Researcher: The target is a Rieske domain-containing protein from Bacteroidota, possibly just one domain of it. The site is a patch of strands and adjoining loops.

The target sequence is MSRYEFLKSLGLGGAALMVLLTSCRQEEVVKPEGPVDFELDMESPDNAVLRMKGGYVVANGVVVARTFHGLLVAATRTCSHQKNNTVVFQDNEFYCPVHGARFDNKGVGLNDYGKKGLRVYKIMPLPDNKIRVFS

The starting binder, an 85-residue minibinder and our first baseline, is SAELFERLISLIPEIRDIIEEAIRNPSAFSIAEIYFRIGQLIYNRIVDIREENEDEEEPSEEFLLYSEIFEEYQEYKDEQLARLQ

This is the structural model for those sequences.
């Protein structure tokens, strides 16, 4: 599918041009349990798993994952009831193995163990193949 | 679908900005990247809506509306990207 046909499918016509952006720096997050604002470099080998659907990493107390739809999502590693830092991404869900709590990609509980929900964070793409994870 | 994107832009005007940037700079973003950026904007709005209502026991009507259109968007995007193969 051409770019022209993509733009037409959205109800748009016309075109403009290219930019290659550089210069984004990863900032350290001082407190993993407070407000969240940090960057991940998607070209780092440590984050290569995020290219795969179902892949996840843990950074600064946050589980960052690629969903089966290809979206990047982020949730606290801390389970809402017991403060365990055990949340993982499994089978397109956030999951706490301590008591079996299941949460969807928006942090909404999928069973009784998860009914209080799970804190989730925003993700914004940045230049130079980085992402910002923030509250 | 033009109807879907009219609804999306009505709810989240920043989506128009992504589309207009893609028009101005055709080589800056792949089609997949455009869909990804739009998806992240919708999701981020849902996160904000949840945070605004974090003390409530029931999902708000706004949360349900945005969650529904987000599901429609993801299905549409997946169908379009699959046709690129």
């Amino acid at each position: 599918m051409s770019r022209y046909e993509f733009l037409k499918s959205l109800g748009l016509g016309g075109a403009a041009l290219m930019v290659l952006l550089t210069s984004c720096r990863q900032e350290e997050v001082v407190k993993p349990e407070g407000p969240v604002d940090f960057e991940l470099d998607m070209e780092s080998p440590d984050n290569a798993v995020l290219r795969m659907k179902g892949g996840y990493v843990v950074a600064n107390g946050v589980v960052v994952a690629r969903t089966f739809h290809g979206l990047l999502v982020a949730a606290t590693r801390t389970c809402s009831h017991q403060k365990n830092n055990t949340v993982v991404f499994q089978d397109n869900e956030f999951y706490c193995p301590v008591h079996g709590a299941r949460f969807d990609n928006k942090g909404v509980g999928l069973n009784d163990y998860g009914k209080k929900g799970l804190r989730v964070y925003k993700i914004m793409p940045l230049p130079d193949n980085k992402i910002r994870v923030f509250s | 679908s033009a109807e879907l994107f009219e609804r999306l832009i009505s709810l989240i005007p920043e989506i128009r900005d992504i589309i207009e940037e893609a028009i101005r700079n055709p080589s800056a973003f792949s089609i997949a990247e455009i869909y990804f950026r739009i998806g992240q904007l919708i999701y981020n709005r849902i996160v904000d809506i949840r945070e605004e209502n974090e003390d409530e026991e029931e999902p708000s009507e706004e949360f349900l509306l945005y969650s529904e259109i987000f599901e429609e968007y993801q299905e549409y995007k997946d169908e379009q990207l699959a046709r690129l193969q």

Modeller: Every structure and binding outcome here is computed, with no experimental measurement behind it. The binder's third helix lies across the target strands bearing Leu71, Leu72, Lys122 and Ile123, while its fourth reaches target His69 and Lys106. Other binder residues touch the target's N-terminal stretch.

Researcher: The first trial changes binder Arg7 to Leu, Arg24 to Ala and Gly39 to Lys. Is it expected to keep, gain or lose binding?

Modeller: It is predicted to lose a great deal. Binder positions 7 and 24 have no steady contact either way. Gly39 only grazes target Leu71, whereas lysine packs against it and hydrogen-bonds to the target's His69 backbone. But the pose shifts, and binder Lys77 and Asp78 lose their hydrogen bonds to His69, which may outweigh the additions.

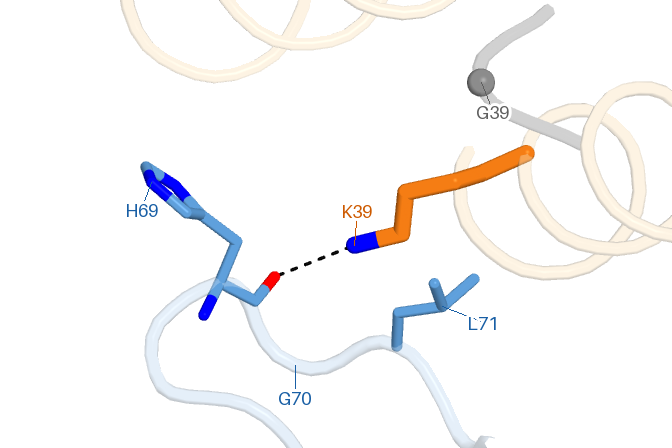
Gly39 to Lys near target His69 and Leu71, with the old side chain gray, the new one orange and target residues blue. Only one of the repeated predictions is pictured each time, with dashes for its possible hydrogen bonds; only those that persist from model to model count as bonds in the text.

Researcher: If Phe5 to Met and Asn44 to Arg were the only differences, would binding stay the same?

Modeller: No, predicted binding falls sharply, with no reliable pose. In the baseline, Phe5 rests on target Leu10, while Asn44 lies against target Lys122 and hydrogen-bonds to the Ile123 backbone. A long, positive arginine may fit poorly beside that lysine.

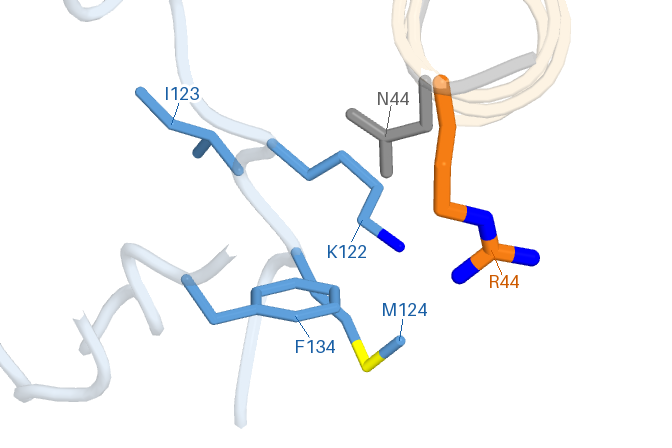
Asn44 to Arg, overlaid on the baseline pose near target Lys122 and Ile123.

Researcher: Do Ile23 to His, Tyr43 to Phe and Tyr76 to Trp improve binding?

Modeller: No, modelled binding is far worse, and the binder's placement is uncertain. Ile23 touches target Leu7, and Tyr76 brushes target Ser9. Tyr43 contacts target Leu71, Val73 and Lys106 and hydrogen-bonds to the Asn105 backbone. Phenylalanine lacks its hydroxyl, but the loss can't be pinned on that.

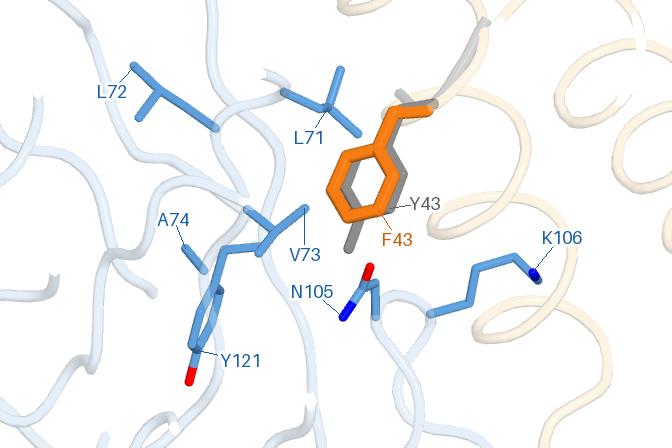
Tyr43 to Phe, overlaid on the baseline pose near target Leu71, Val73, Asn105 and Lys106.

Researcher: Are Ile23 to Val, Asn44 to Lys and Asp78 to Pro a gain, a loss or neutral?

Modeller: A large predicted loss, without a dependable pose. Valine shortens the side chain facing target Leu7, and lysine again puts positive charge beside target Lys122. Proline can't reproduce Asp78's hydrogen bond to target His69 and may distort the fourth helix.

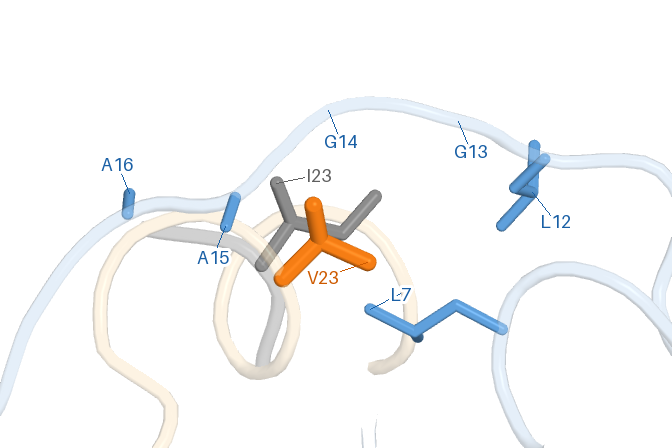
Ile23 to Val, overlaid on the baseline pose near target Leu7 and Leu12.

Researcher: How would Ile23 to Arg and Asn25 to Glu affect the interaction?

Modeller: They are expected to weaken it greatly, leaving no clear pose. Arginine brings charge to a hydrophobic contact with target Leu7, while Asn25 has no steady partner. The contacts don't establish which change matters.

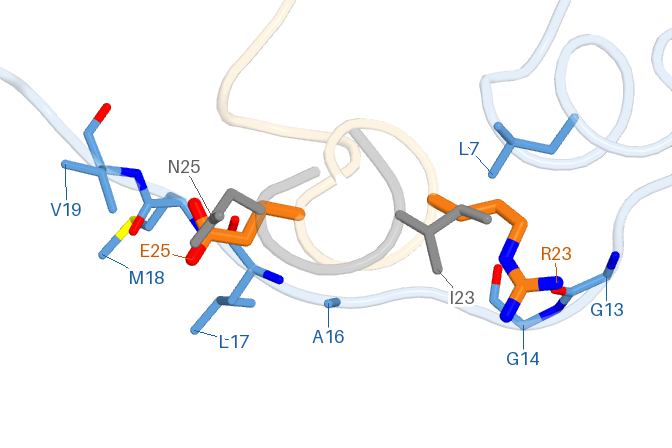
Ile23 to Arg and Asn25 to Glu, overlaid on the baseline pose near target Leu7 and Gly13 to Val19.

Researcher: With Ser27 to Gly, Gln74 to Gly and Gln80 to Leu, is binding kept, gained or lost?

Modeller: Much of it is predicted to be lost, and the pose is unresolved. Of these, only Gln74 steadily touches the target, at His69. Glycine removes that side chain and could also loosen the helix.

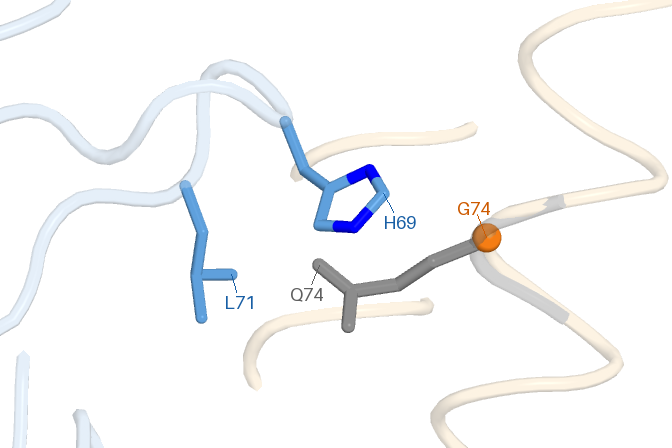
Gln74 to Gly, overlaid on the baseline pose near target His69 and Leu71.

Researcher: Would binding be unchanged with Tyr43 to Lys and Asp78 to Asn?

Modeller: No, it drops steeply in the prediction. The binder adopts a different pose, where Lys43 forms a salt bridge with target Asp91 in place of tyrosine's contacts around target Leu71. Asn78 holds no steady contact, so the bond to target His69 is gone. A new salt bridge need not mean a better interface.

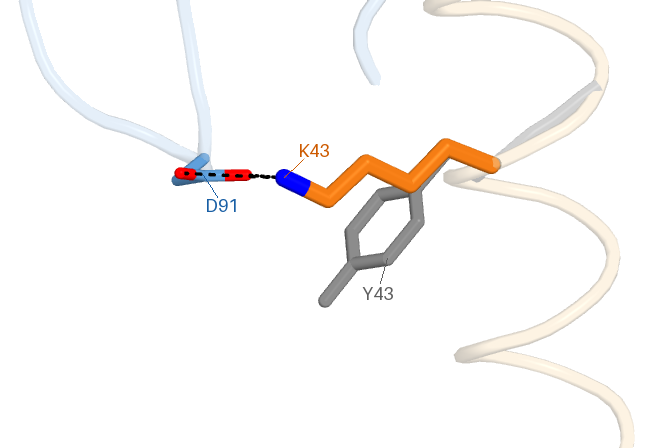
Tyr43 to Lys near target Asp91, with the old binder overlaid on the new pose.

Researcher: Do Ile19 to Leu and Asn25 to Phe help?

Modeller: No, computed binding is much poorer, with no trustworthy placement. Ile19 sits against target Leu10, and leucine is a similar side chain. Asn25 has no lasting contact. The contacts leave so large an effect unexplained.

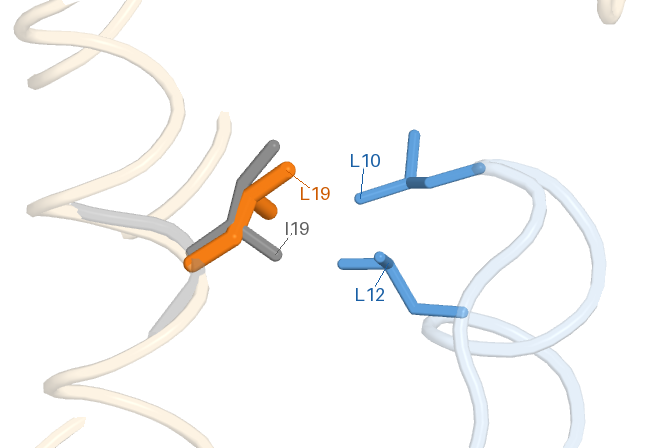
Ile19 to Leu, overlaid on the baseline pose near target Leu10 and Leu12.

Researcher: How would you label Arg37 to Met with Asp48 to Ser?

Modeller: As a heavy predicted loss, with the pose in doubt. Arg37 leans on target Pro125, and Asp48 forms a salt bridge with target Lys122. Methionine might still pack, but neutral serine can't supply that charge pairing, a plausible cost.

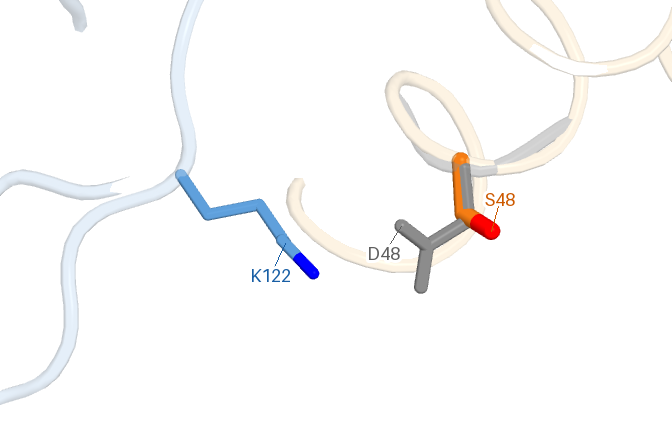
Asp48 to Ser, overlaid on the baseline pose near target Lys122.

Researcher: What do Gln40 to Phe and Gln74 to Ser do to the interaction?

Modeller: They weaken it severely in the model, which finds no convincing pose. Gln40 packs against target Leu71 and Leu72 and hydrogen-bonds to the backbones of target Leu72 and Ile123. An amide suits exposed backbone, whereas phenylalanine can't make those bonds. Serine also shortens the reach toward target His69.

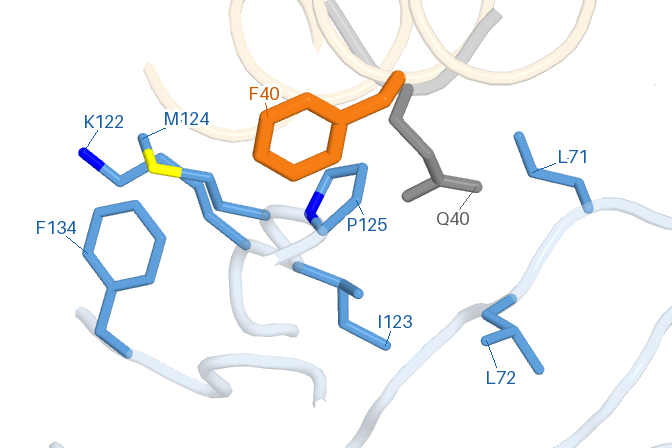
Gln40 to Phe, overlaid on the baseline pose near target Leu72, Ile123 and Pro125.

Researcher: Should Glu21 to Asp with Gln40 to Gly keep, gain or lose binding?

Modeller: A major loss is expected, and no pose stands out. Glu21 has no steady target contact. Glycine gives up both Gln40's packing and its amide, making it the likelier cause.

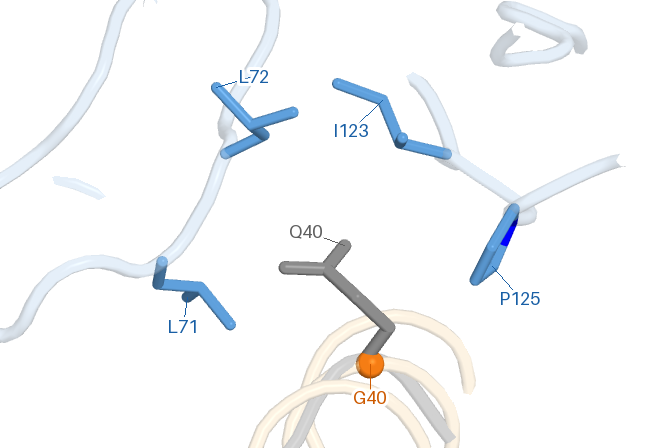
Gln40 to Gly, overlaid on the baseline pose near target Leu71, Leu72 and Ile123.

Researcher: If the differences were Phe5 to Tyr, Ser27 to Val and Gln40 to Tyr, would binding hold?

Modeller: No, it is predicted to decline drastically, with an unreliable pose. Position 5 gains a hydroxyl near target Leu10, and Ser27 has no steady partner. Tyrosine can hydrogen-bond, but at position 40 its rigid ring probably can't match glutamine's geometry.

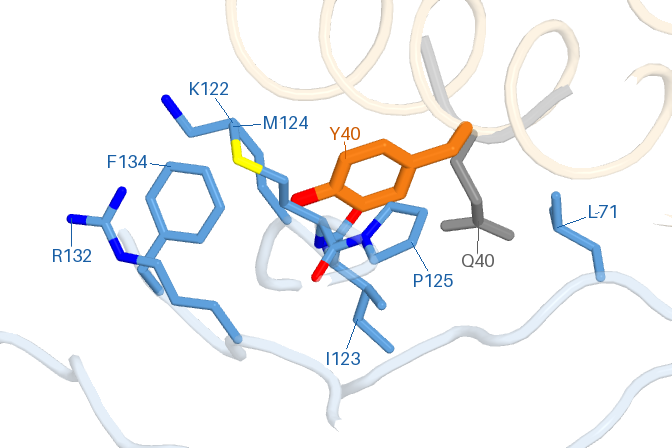
Gln40 to Tyr, overlaid on the baseline pose near target Leu71, Ile123 and Pro125.

Researcher: Is binding better with Ser1 to Thr, Ile34 to Met and Asp78 to Gln?

Modeller: No, it is computed to be far worse, and the placement is unsettled. Ser1 makes no steady contact, while Ile34 meets target Phe6. Glutamine is longer than Asp78 and uncharged, which might disturb the bond to target His69.

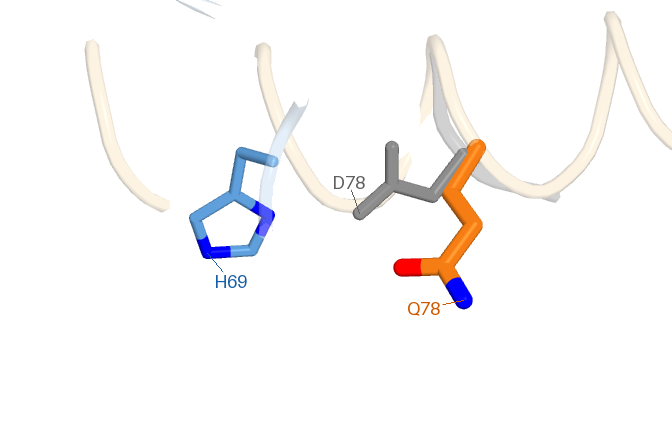
Asp78 to Gln, overlaid on the baseline pose near target His69.

Researcher: Gain, loss or neutral for Ala2 to Ile, Gln40 to Met and Val47 to Ile?

Modeller: A large predicted loss, with a shifted pose. Position 2 stays out of steady contact. Ile47 keeps target Val120 and Lys122 but trades Tyr121 for Lys106. Met40 packs on target Leu71, Leu72 and Ile123, yet both backbone hydrogen bonds vanish. With the other replacements at binder position 40, this suggests packing can't substitute for the amide, though none is tested alone.

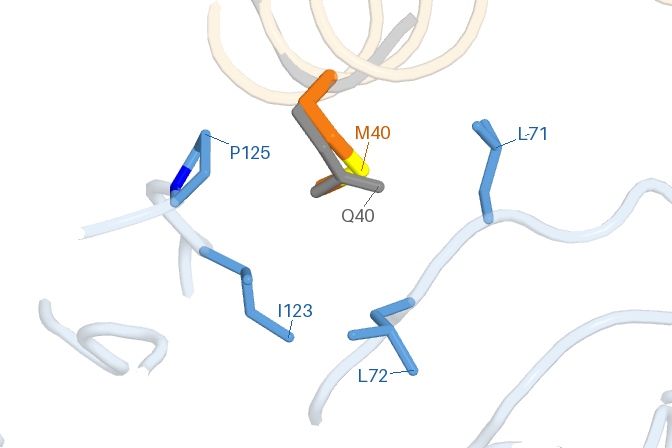
Gln40 to Met among target Leu71, Leu72, Ile123 and Pro125.

Researcher: How would Ala22 to Val, Ile23 to Thr and Leu84 to Ile alter the interaction?

Modeller: They are expected to weaken it substantially, with no firm pose. Ala22 skims target Arg3, Ile23 meets target Leu7, and Leu84 touches target Met1. Positions 22 and 84 gain a branch next to the backbone, which helices tend to disfavor, but the cause remains unclear.

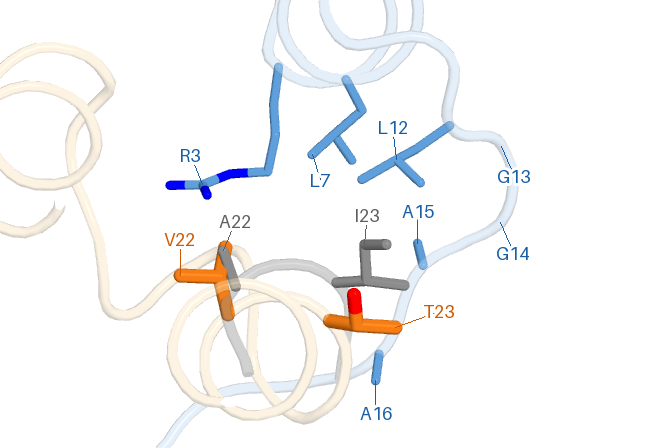
Ile23 to Thr and Ala22 to Val, overlaid on the baseline pose near target Arg3 and Leu7.

Researcher: Are Glu33 to Asp, Tyr43 to Ile and Lys77 to Gln likely to keep, gain or lose binding?

Modeller: They are predicted to gain a great deal, and all three enter the baseline. The pose shifts. Asp33 loses glutamate's faint touch on target Pro125, and Gln77 preserves the hydrogen bond to the target's His69 backbone. Ile43 keeps only target Leu71, giving up Val73, Lys106 and the bond to Asn105. A compact hydrophobic side chain may seat the helix better than an aromatic ring or lysine, but no change can be credited alone.

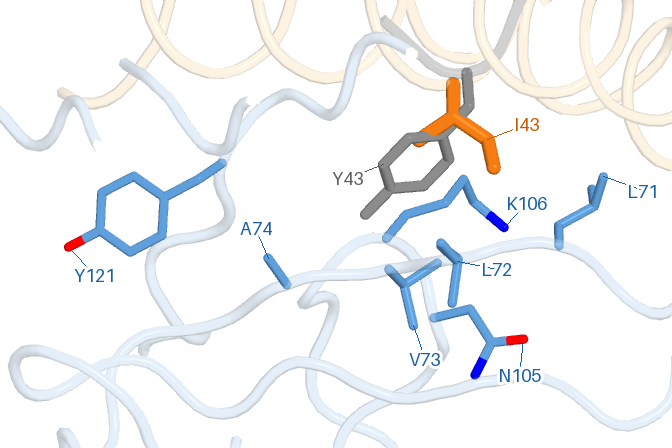
Tyr43 to Ile near target Leu71, Val73, Asn105 and Lys106.

Researcher: If Gly39 to Ile, Asp48 to Gln and Asp78 to Leu were the only differences from that baseline, would binding stay the same?

Modeller: No, predicted binding falls a long way, with no secure pose. Isoleucine adds bulk where Gly39 just skirts target Leu71. Glutamine can't form Asp48's salt bridge with target Lys122, nor leucine Asp78's hydrogen bond to target His69. Any of these could contribute.

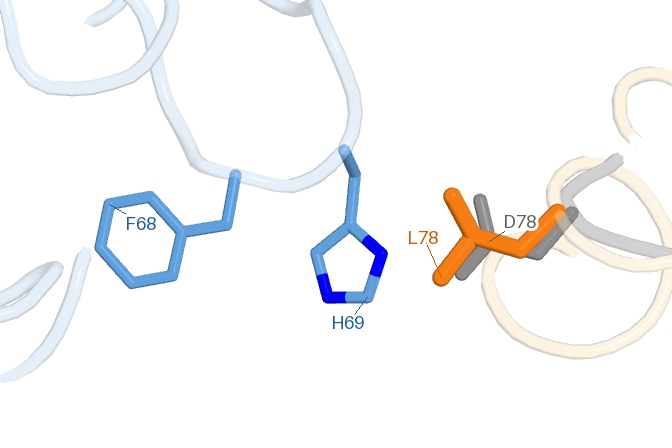
Asp78 to Leu, overlaid on the baseline pose near target Phe68 and His69.

Researcher: Do Ile23 to Arg and Gln74 to Glu make the binder bind better?

Modeller: Yes, predicted binding increases, and both changes are kept. In this baseline Ile23 has no steady target contact, nor does arginine, which may explain why a change from an earlier losing pair is now tolerated. Glu74 stays against target His69 but leaves Leu71, and binder Glu71 loses a salt bridge to target Lys106. Glutamate keeps glutamine's length, unlike glycine or serine, and may suit histidine, but the contacts don't explain the gain.

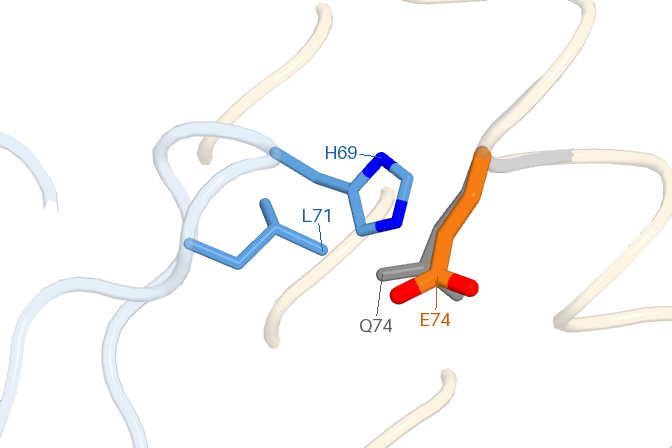
Gln74 to Glu near target His69 and Leu71, with the old binder overlaid on the new pose.

Researcher: Which design is best overall?

Modeller: That last one, carrying Ile23 to Arg, Glu33 to Asp, Tyr43 to Ile, Gln74 to Glu and Lys77 to Gln. It is predicted to bind far better than the start, with a confidently modelled interface.

Its sequence is SAELFERLISLIPEIRDIIEEARRNPSAFSIADIYFRIGQLIINRIVDIREENEDEEEPSEEFLLYSEIFEEYEEYQDEQLARLQ

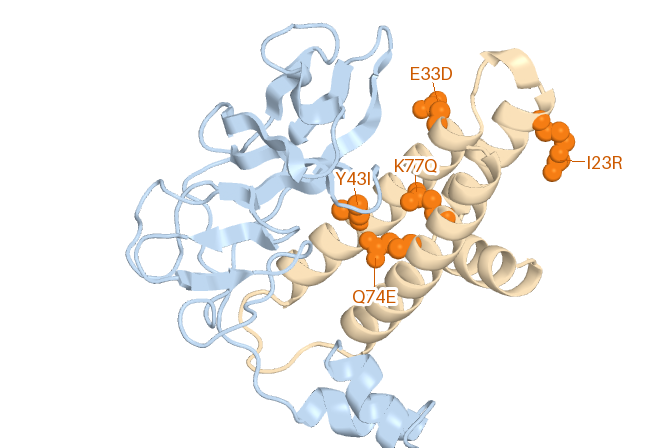
The final complex, with the target pale blue, the binder pale orange and side chains that differ from the start as orange spheres.

Researcher: What does this target want from a binder?

Modeller: The predictions favor a helix along the target strands, with binder Gln40 and Asn44 offering amides to the backbones of target Leu72 and Ile123. Hydrophobic binder residues Phe36, Ile43 and Phe70 cover target Leu71, and Val47 meets target Val120 to Lys122. Binder Asp48 and Glu51 pair with target Lys122 and Arg119, while binder Arg50 bonds to the backbones of target Lys106 and Leu118. Polar binder residues Glu74, Gln77 and Asp78 surround target His69.

The predictions disfavor losing the amide at binder position 40, positive charge at 43 or 44, bulk at 39, very short side chains at 74, and replacing the aspartates at 48 and 78. Every trial combines changes, so these preferences remain inferences.